# Fitting a minibinder to HypA

The surface to be covered on the hydrogenase maturation factor HypA is a stretch of helix, the loop after it and the nearby start of the chain. It mixes greasy side chains with acidic ones.

Target sequence: MAITQSVVDAVCEHAAGRRVHSIKLEIGALCAVVPDSMQFCFELATEGTVADGARLDLDVQPGAARCRTCAKEFELRDLILLCPCGSADVEVLAGRDLKILSMEVG

Starting 66-residue minibinder: SLSEEIKEAIKEIEKESPEVAEILRELLEKGEEDPVFNFIILYLRNGDPSKHISKLKSYREKVLNQ

Here is the predicted structure of the unmutated complex.
Amino acid sequence: MAITQSVVDAVCEHAAGRRVHSIKLEIGALCAVVPDSMQFCFELATEGTVADGARLDLDVQPGAARCRTCAKEFELRDLILLCPCGSADVEVLAGRDLKILSMEVG
Amino acid sequence: SLSEEIKEAIKEIEKESPEVAEILRELLEKGEEDPVFNFIILYLRNGDPSKHISKLKSYREKVLNQ
């Protein structure tokens, strides 16, 4: 809930009163966001705002980690923080962010 | 708890729309707490779920057909 409302608030602030037609949103794979659920919640949360009826394009990006044992960087597709070498001693580099990539307004 | 609050809100919605309440209960059984909570919040804020009934039904079909 809080994530969707935060996105809607940011969209409306950036729009500055202009009608929003579409939003492209980048979602890190480690955010635990279900795309269909977010689509539905976004449609509900935008009703009555300048973003009502706007298309939401979701771009889910894989996470990234670096192994502290073998120093390799590898992709994270879920919350299992395990290097292919078998080590669980890893540093998460990316995948926890959610950001608005672009908006079509006017 | 949030789950108990959701169930109580569905009972109140059922008094006005048994169809909507049934859909919300089905979604809860499938683990869809966040979408149900969001719908309930908007329902309570607006007092008229009819605007969103078709969206709720479409979402239900996606969940049930997975």
């Amino acid at each position: 809930m809080a994530i969707t409302q935060s996105v809607v608030d940011a969209v409306c602030e950036h729009a500055a009163g202009r009608r929003v037609h579409s939003i492209k949103l980048e979602i890190g794979a480690l955010c635990a966001v279900v795309p269909d659920s977010m689509q539905f919640c976004f449609e509900l949360a935008t009703e009555g705002t300048v973003a009502d009826g706007a298309r939401l394009d979701l771009d889910v990006q894989p996470g990234a980690a670096r192994c502290r044992t073998c120093a390799k960087e590898f992709e994270l597709r879920d919350l299992i923080l395990l290097c292919p070498c078998g080590s669980a001693d890893v540093e998460v580099l990316a995948g926890r962010d959610l950001k608005i990539l672009s908006m079509e307004v006017g | 708890s949030l789950s108990e609050e959701i169930k109580e809100a569905i009972k109140e919605i059922e008094k006005e729309s048994p169809e909507v309440a049934e859909i919300l209960r089905e979604l809860l059984e499938k683990g869809e707490e966040d979408p149900v909570f969001n719908f309930i919040i908007l329902y309570l804020r607006n007092g008229d779920p009819s605007k969103h009934i078709s969206k709720l039904k479409s979402y239900r079909e996606k969940v049930l057909n997975q």

The starting design has no reliable docked position. Every structure and binding effect here, however plausible, is computed rather than measured. Each mutant changes the binder, and is built on and compared with the best design so far.

## Mutant 1

What do F39L and Y59R do to predicted affinity?

They lower it. Aromatic rings in binder helices 3 and 4 give way to leucine and arginine. Neither version docks convincingly, so contacts cannot explain the drop.

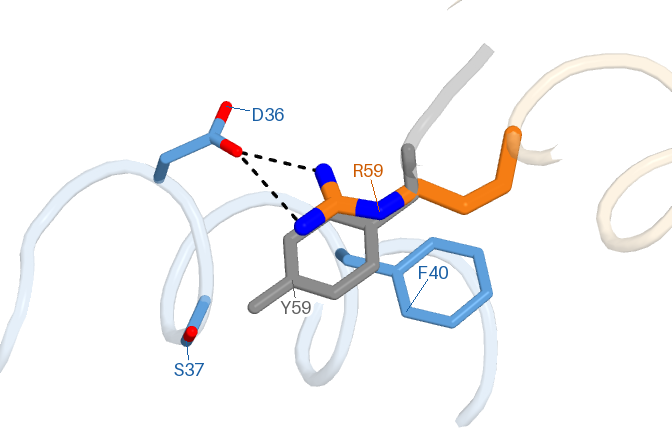
Y59R near target Asp36, Ser37 and Phe40, with the old side chain gray, the new one orange and target residues blue. Throughout, dashed lines are the polar contacts of just the one model drawn; the description keeps to bonds found in a majority of the models.

## Mutant 2

Is predicted binding lost with P35K and N46P?

Yes, it declines. Placement remains uncertain, though a proline at 46 could strain helix 3. The starting design stays.

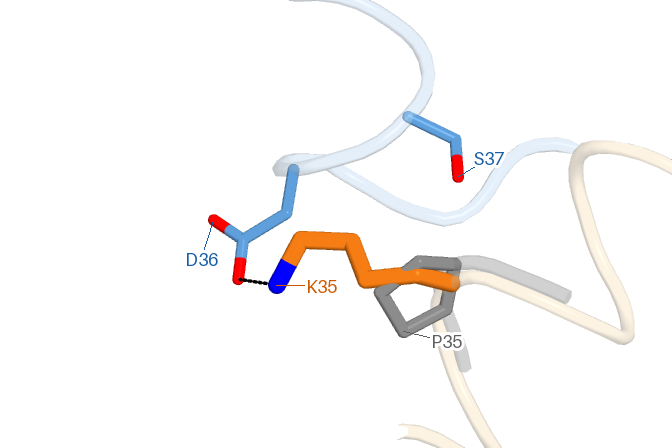
P35K near target Asp36 and Ser37, with the old binder laid onto the new pose.

## Mutant 3

Does predicted binding rise after L42A?

Yes, greatly. The binder now docks convincingly, with Ala42 in helix 3 against target Leu44. Leucine was probably too bulky to let the helices meet. This becomes the best design so far.

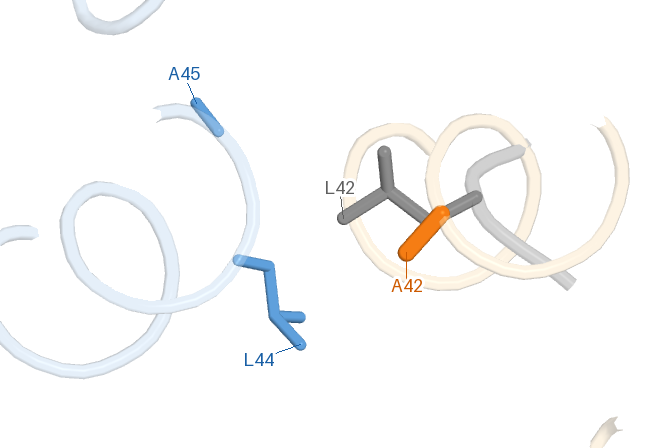
L42A beside target Leu44 and Ala45.

## Mutant 4

What happens to binding in the D34E and N38A mutant?

It likely goes up. In helix 3, Asp34 only grazed target Cys41, whereas the longer Glu34 rests on target Met1 and hydrogen-bonds to its backbone. Ala38 keeps asparagine's contact with Cys41 and adds Met1, nonpolar neighbors that should suit a methyl group. Either change could be responsible, and both carry forward.

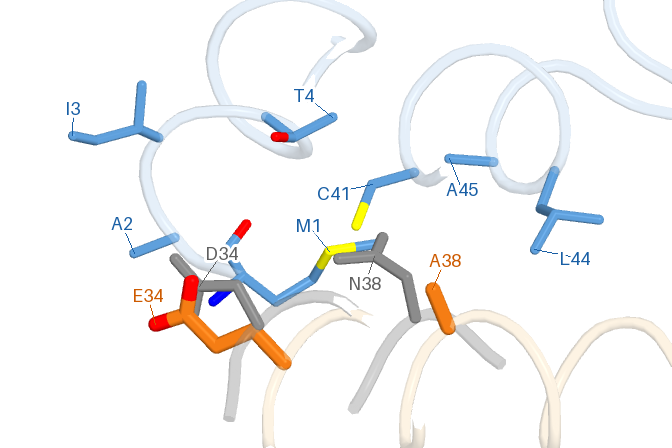
N38A and D34E near target Met1, Ala2, Cys41 and Leu44.

## Mutant 5

How do F39Y and Y59T affect predicted affinity?

They lower it sharply, and docking becomes unreliable. Binder Phe39 lay against target Phe40 and Leu44, while Tyr59 covered target Asp36, Ser37 and Phe40. Threonine is probably too short to replace that ring, though the changes are not separated here.

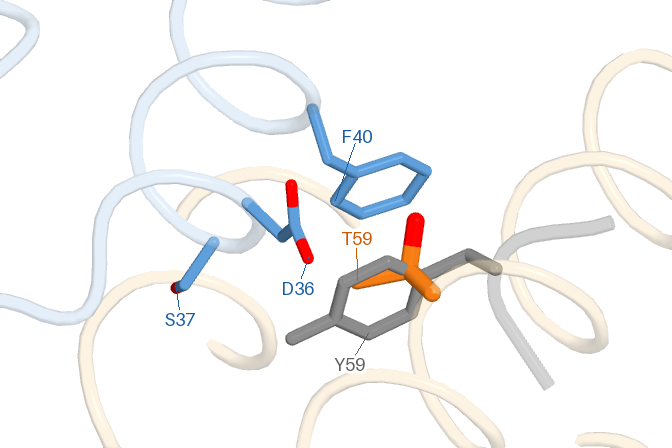
Y59T near target Asp36, Ser37 and Phe40.

## Mutant 6

Is predicted binding lost with E16R and F37N?

No, it improves, and both are kept. Neither position, in helices 1 and 3, steadily touches the target before or after, and binder His52 loses contact with target Leu44. The contacts leave this gain unexplained.

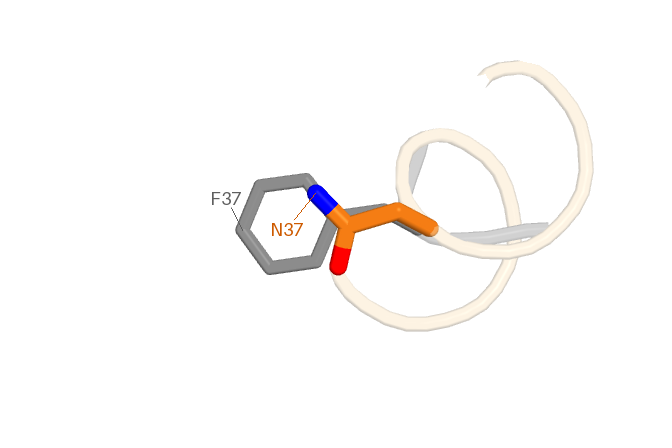
F37N, with no target residue close enough to draw.

## Mutant 7

Does predicted binding rise after N37F and N46H?

No, it falls. Unlike Asn46, binder His46 leans on target Glu47 and hydrogen-bonds to it, while position 37 stays out of contact. Restoring Phe37 may undo the previous gain; a new hydrogen bond evidently guarantees nothing.

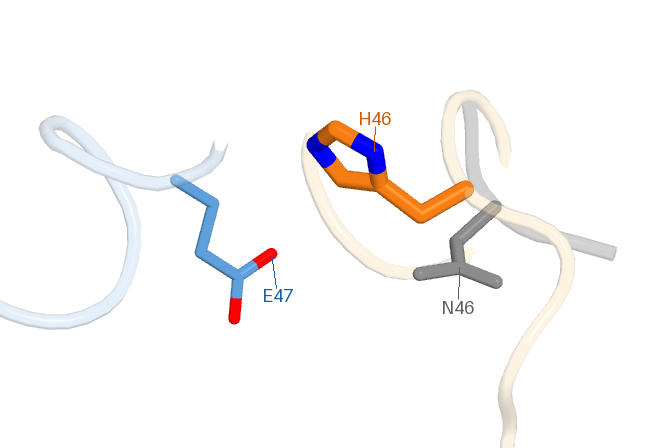
N46H beside target Glu47.

## Mutant 8

What happens to binding with F39L, A42V and Y59F?

It likely drops steeply, and no dependable pose remains. Binder positions 39 and 42 both met target Leu44, and Tyr59 spanned target Asp36, Ser37 and Phe40. Branched valine may crowd the space that alanine fits, but any of the changes could contribute.

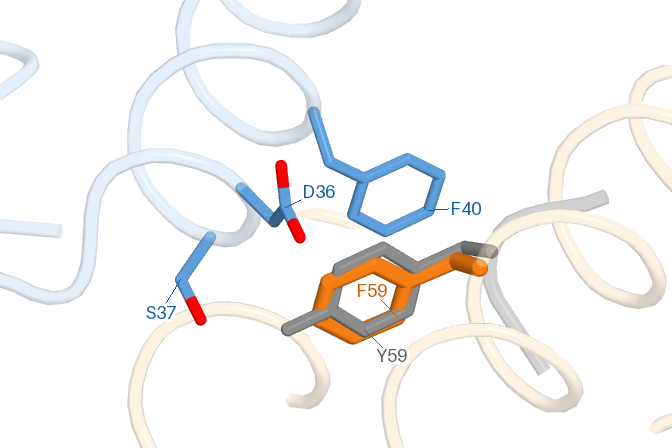
Y59F near target Asp36, Ser37 and Phe40.

## Mutant 9

What do N46H and H52R do to predicted affinity?

They lower it. In helix 4, Arg52 trades histidine's hydrogen bond to target Glu47 for a salt bridge and reaches target Leu44. His46 finds no steady partner. Binder Arg45 also pairs with Glu47, but binder Lys62 leaves target Asp36, perhaps offsetting the gains.

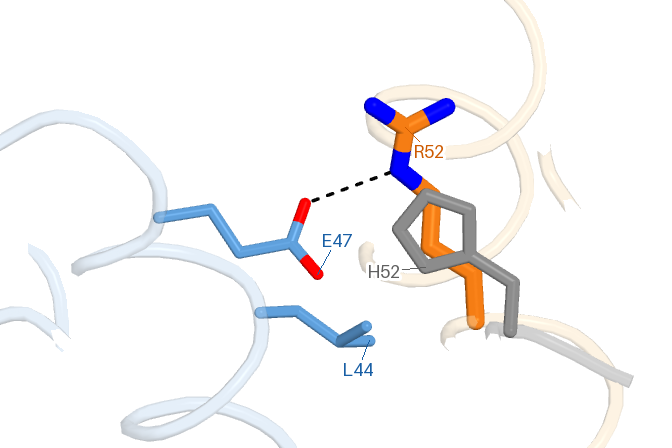
H52R beside target Leu44 and Glu47.

## Mutant 10

Is predicted binding lost with P35S and F39Q?

Yes, it declines severely, and the placement becomes uncertain. Binder Pro35 sat against target Phe40 and Cys41, and Phe39 against Phe40 and Leu44. Polar replacements probably cover this greasy patch poorly.

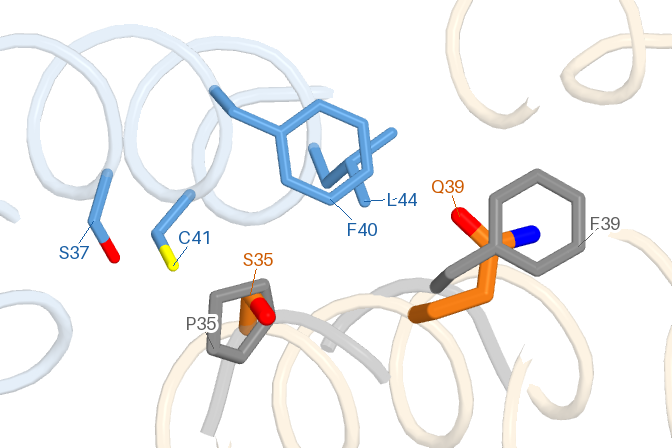
F39Q and P35S near target Ser37, Phe40, Cys41 and Leu44.

## Mutant 11

Does predicted binding rise after N37Y, A38E and I40V?

No, it falls a long way. Binder positions 37 and 40 stay out of steady contact. Glu38 gives up alanine's contact with target Met1 and lies against target Cys41 and Leu44. Burying a charge there is plausibly costly, even though binder Glu34 gains a hydrogen bond to target Thr4.

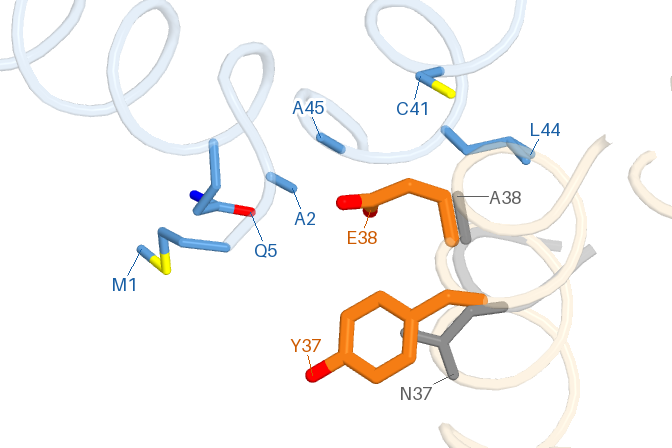
A38E and N37Y near target Met1, Cys41 and Leu44.

## Mutant 12

What happens to binding with H52R alone?

It likely goes down. Again binder Arg52 reaches target Leu44, and both it and Arg45 form salt bridges with target Glu47. These favorable-looking contacts do not explain the decline, but in this setting histidine is preferred.

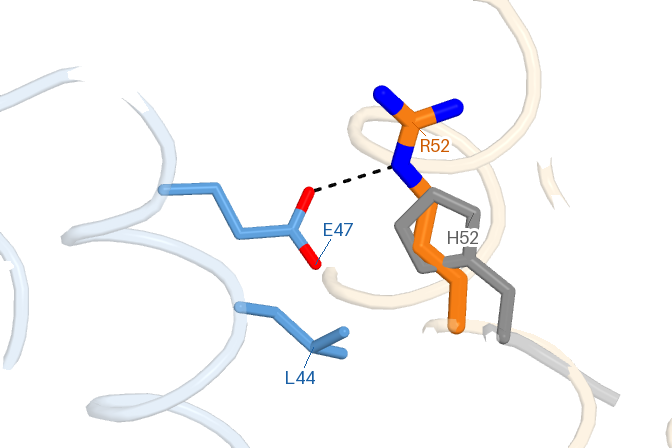
H52R near target Leu44 and Glu47.

## Mutant 13

What do N46H, P49S and H52R do to predicted affinity?

They raise it, and all three carry forward. His46 now hydrogen-bonds to the backbone of target Glu47, while Arg52 pairs with its side chain and touches target Leu44. Binder Lys55 and Leu56 settle against target Phe40 as Phe39 leaves it.

Only P49S distinguishes this from mutant 9. Position 49 lies in a loop and has no steady target contact, so removing the rigid proline may let the neighboring helices sit better.

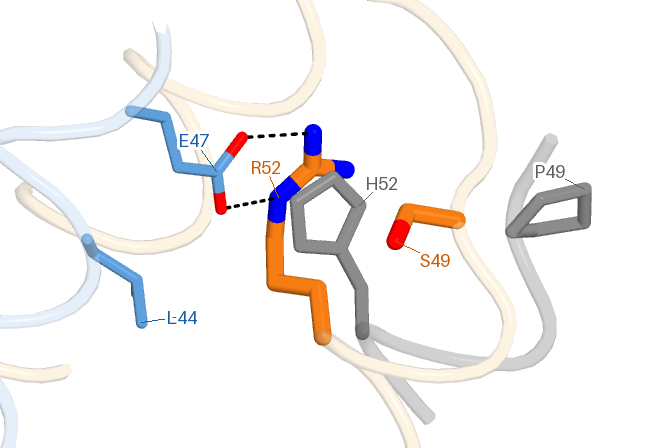
H52R and P49S, with target Leu44 and Glu47.

## Mutant 14

Is predicted binding lost with E34I and A38F?

Yes, it declines. Glu34 rested on target Ala2, but isoleucine only brushes target Met1 and Cys41. Phe38 spreads over target Ala2, Thr4, Cys41 and Ala45, losing alanine's contact with Leu44. Binder Leu56 also leaves target Phe40, suggesting that the ring may wedge the partners apart.

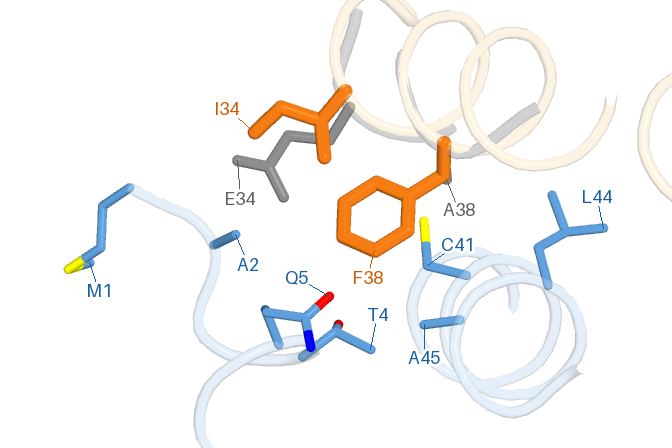
A38F and E34I near target Met1, Ala2, Thr4, Cys41 and Ala45.

## Mutant 15

Does predicted binding rise after E8R?

No, it stays about flat. This helix 1 position has no steady target contact with either charge, which probably explains the indifference. Glu8 remains.

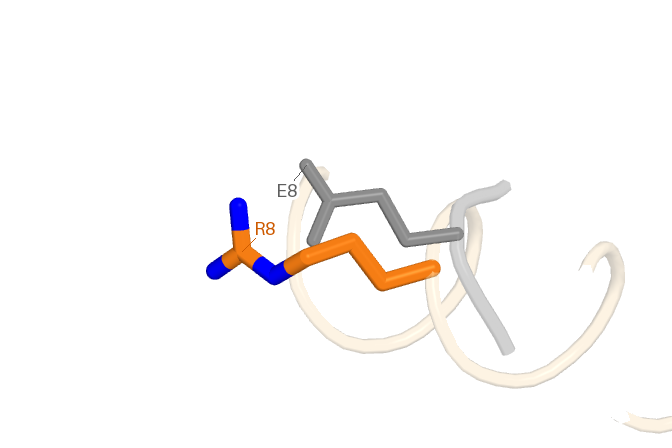
E8R, with no target residue near enough to show.

## Mutant 16

What happens to binding with P35W and Y59L?

It likely drops sharply, and the binder no longer docks reliably. Tryptophan may overfill Pro35's place against target Phe40 and Cys41. Leucine, meanwhile, lacks the flat ring that Tyr59 laid across target Asp36, Ser37 and Phe40.

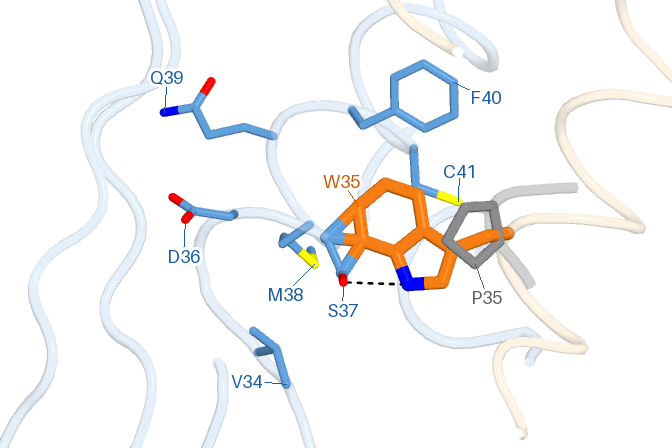
P35W among target residues including Ser37, Phe40 and Cys41.

## Mutant 17

What does F39Y alone do to predicted affinity?

It leaves it about the same, so Phe39 stays. Either ring lies against target Leu44, and the hydroxyl seems tolerated. This points toward Y59T as the trouble in mutant 5, although the surrounding design has since changed.

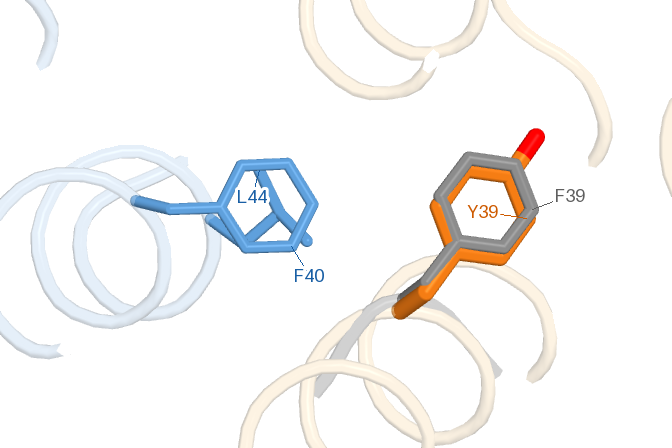
F39Y beside target Phe40 and Leu44.

## Mutant 18

Is predicted binding lost with A38M and Y59F?

Yes, it declines. Phe59 keeps tyrosine's contacts, while Met38 holds on to target Cys41 and reaches Met1 and Ala45. Binder positions 38, 39 and 42 all lose target Leu44, and His46 loses its hydrogen bond to target Glu47. The longer methionine may displace helix 3, though the missing hydroxyl could also matter.

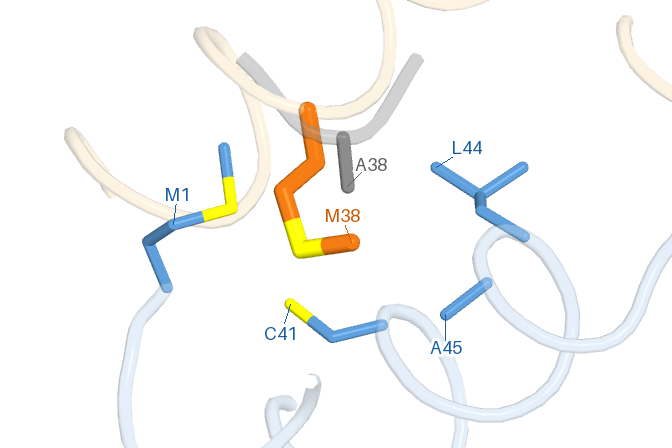
A38M near target Met1, Cys41, Leu44 and Ala45.

## Mutant 19

Does predicted binding rise after F39V, A42F and Y59F?

No, it falls heavily. Val39 touches target Phe40 instead of Leu44, Phe42 extends beyond Leu44 to target Met1 and Ala45, and Phe59 keeps tyrosine's partners. Binder Ala38 loses target Cys41, and His46 loses target Glu47. Bulk at 42 again seems a likely culprit, though it is not isolated.

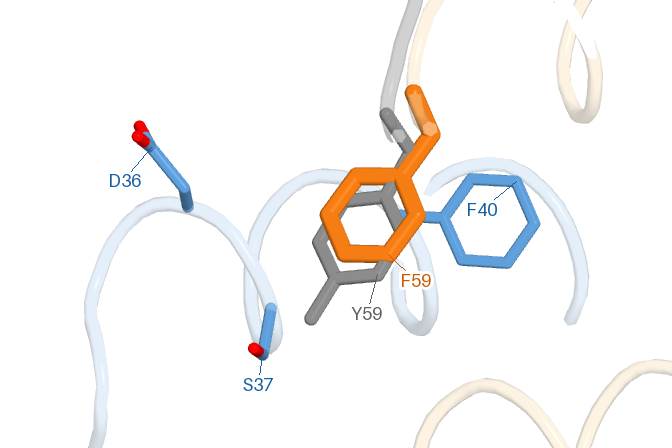
Y59F beside target Asp36, Ser37 and Phe40.

## What HypA wants from a binder

The best design overall is mutant 13, predicted to bind far better than the start and with a confidently modelled interface. It carries E16R, D34E, F37N, N38A, L42A, N46H, P49S and H52R.

Final sequence: SLSEEIKEAIKEIEKRSPEVAEILRELLEKGEEEPVNAFIIAYLRHGDSSKRISKLKSYREKVLNQ

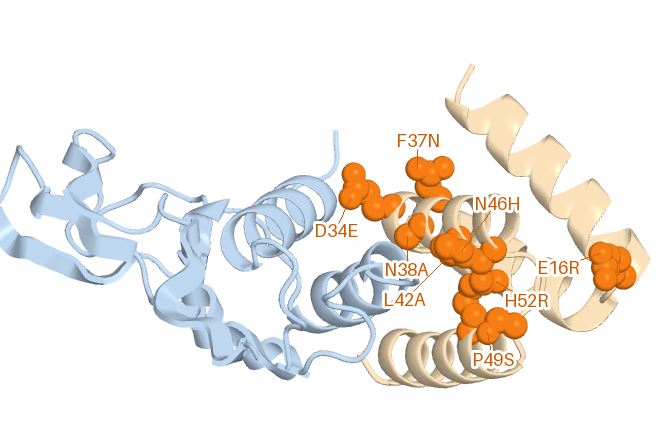
The final complex, with the target pale blue, the binder pale orange and side chains that differ from the start as orange spheres.

The predictions favor a close, nonpolar fit between binder helix 3 and target Phe40, Cys41 and Leu44. That means alanine at 42, the clearest single lesson, along with alanine at 38, proline at 35 and an aromatic ring at 39. At the edge, binder Glu34 meets target Ala2.

On helix 4, they favor keeping Tyr59 across target Asp36, Ser37 and Phe40, although its replacements always came with other changes. Binder Lys55 and Leu56 help cover Phe40, and Lys55 and Lys62 lie against target Glu43 and Asp36, respectively. Target Glu47 takes a backbone hydrogen bond from binder His46 and a salt bridge from Arg52, a pairing favored only with serine in the loop at 49.

The predictions argue against bulk at binder positions 35, 38 and 42, against charged or strongly polar side chains on the greasy patch, and against adding polar contacts without regard to how the helices sit.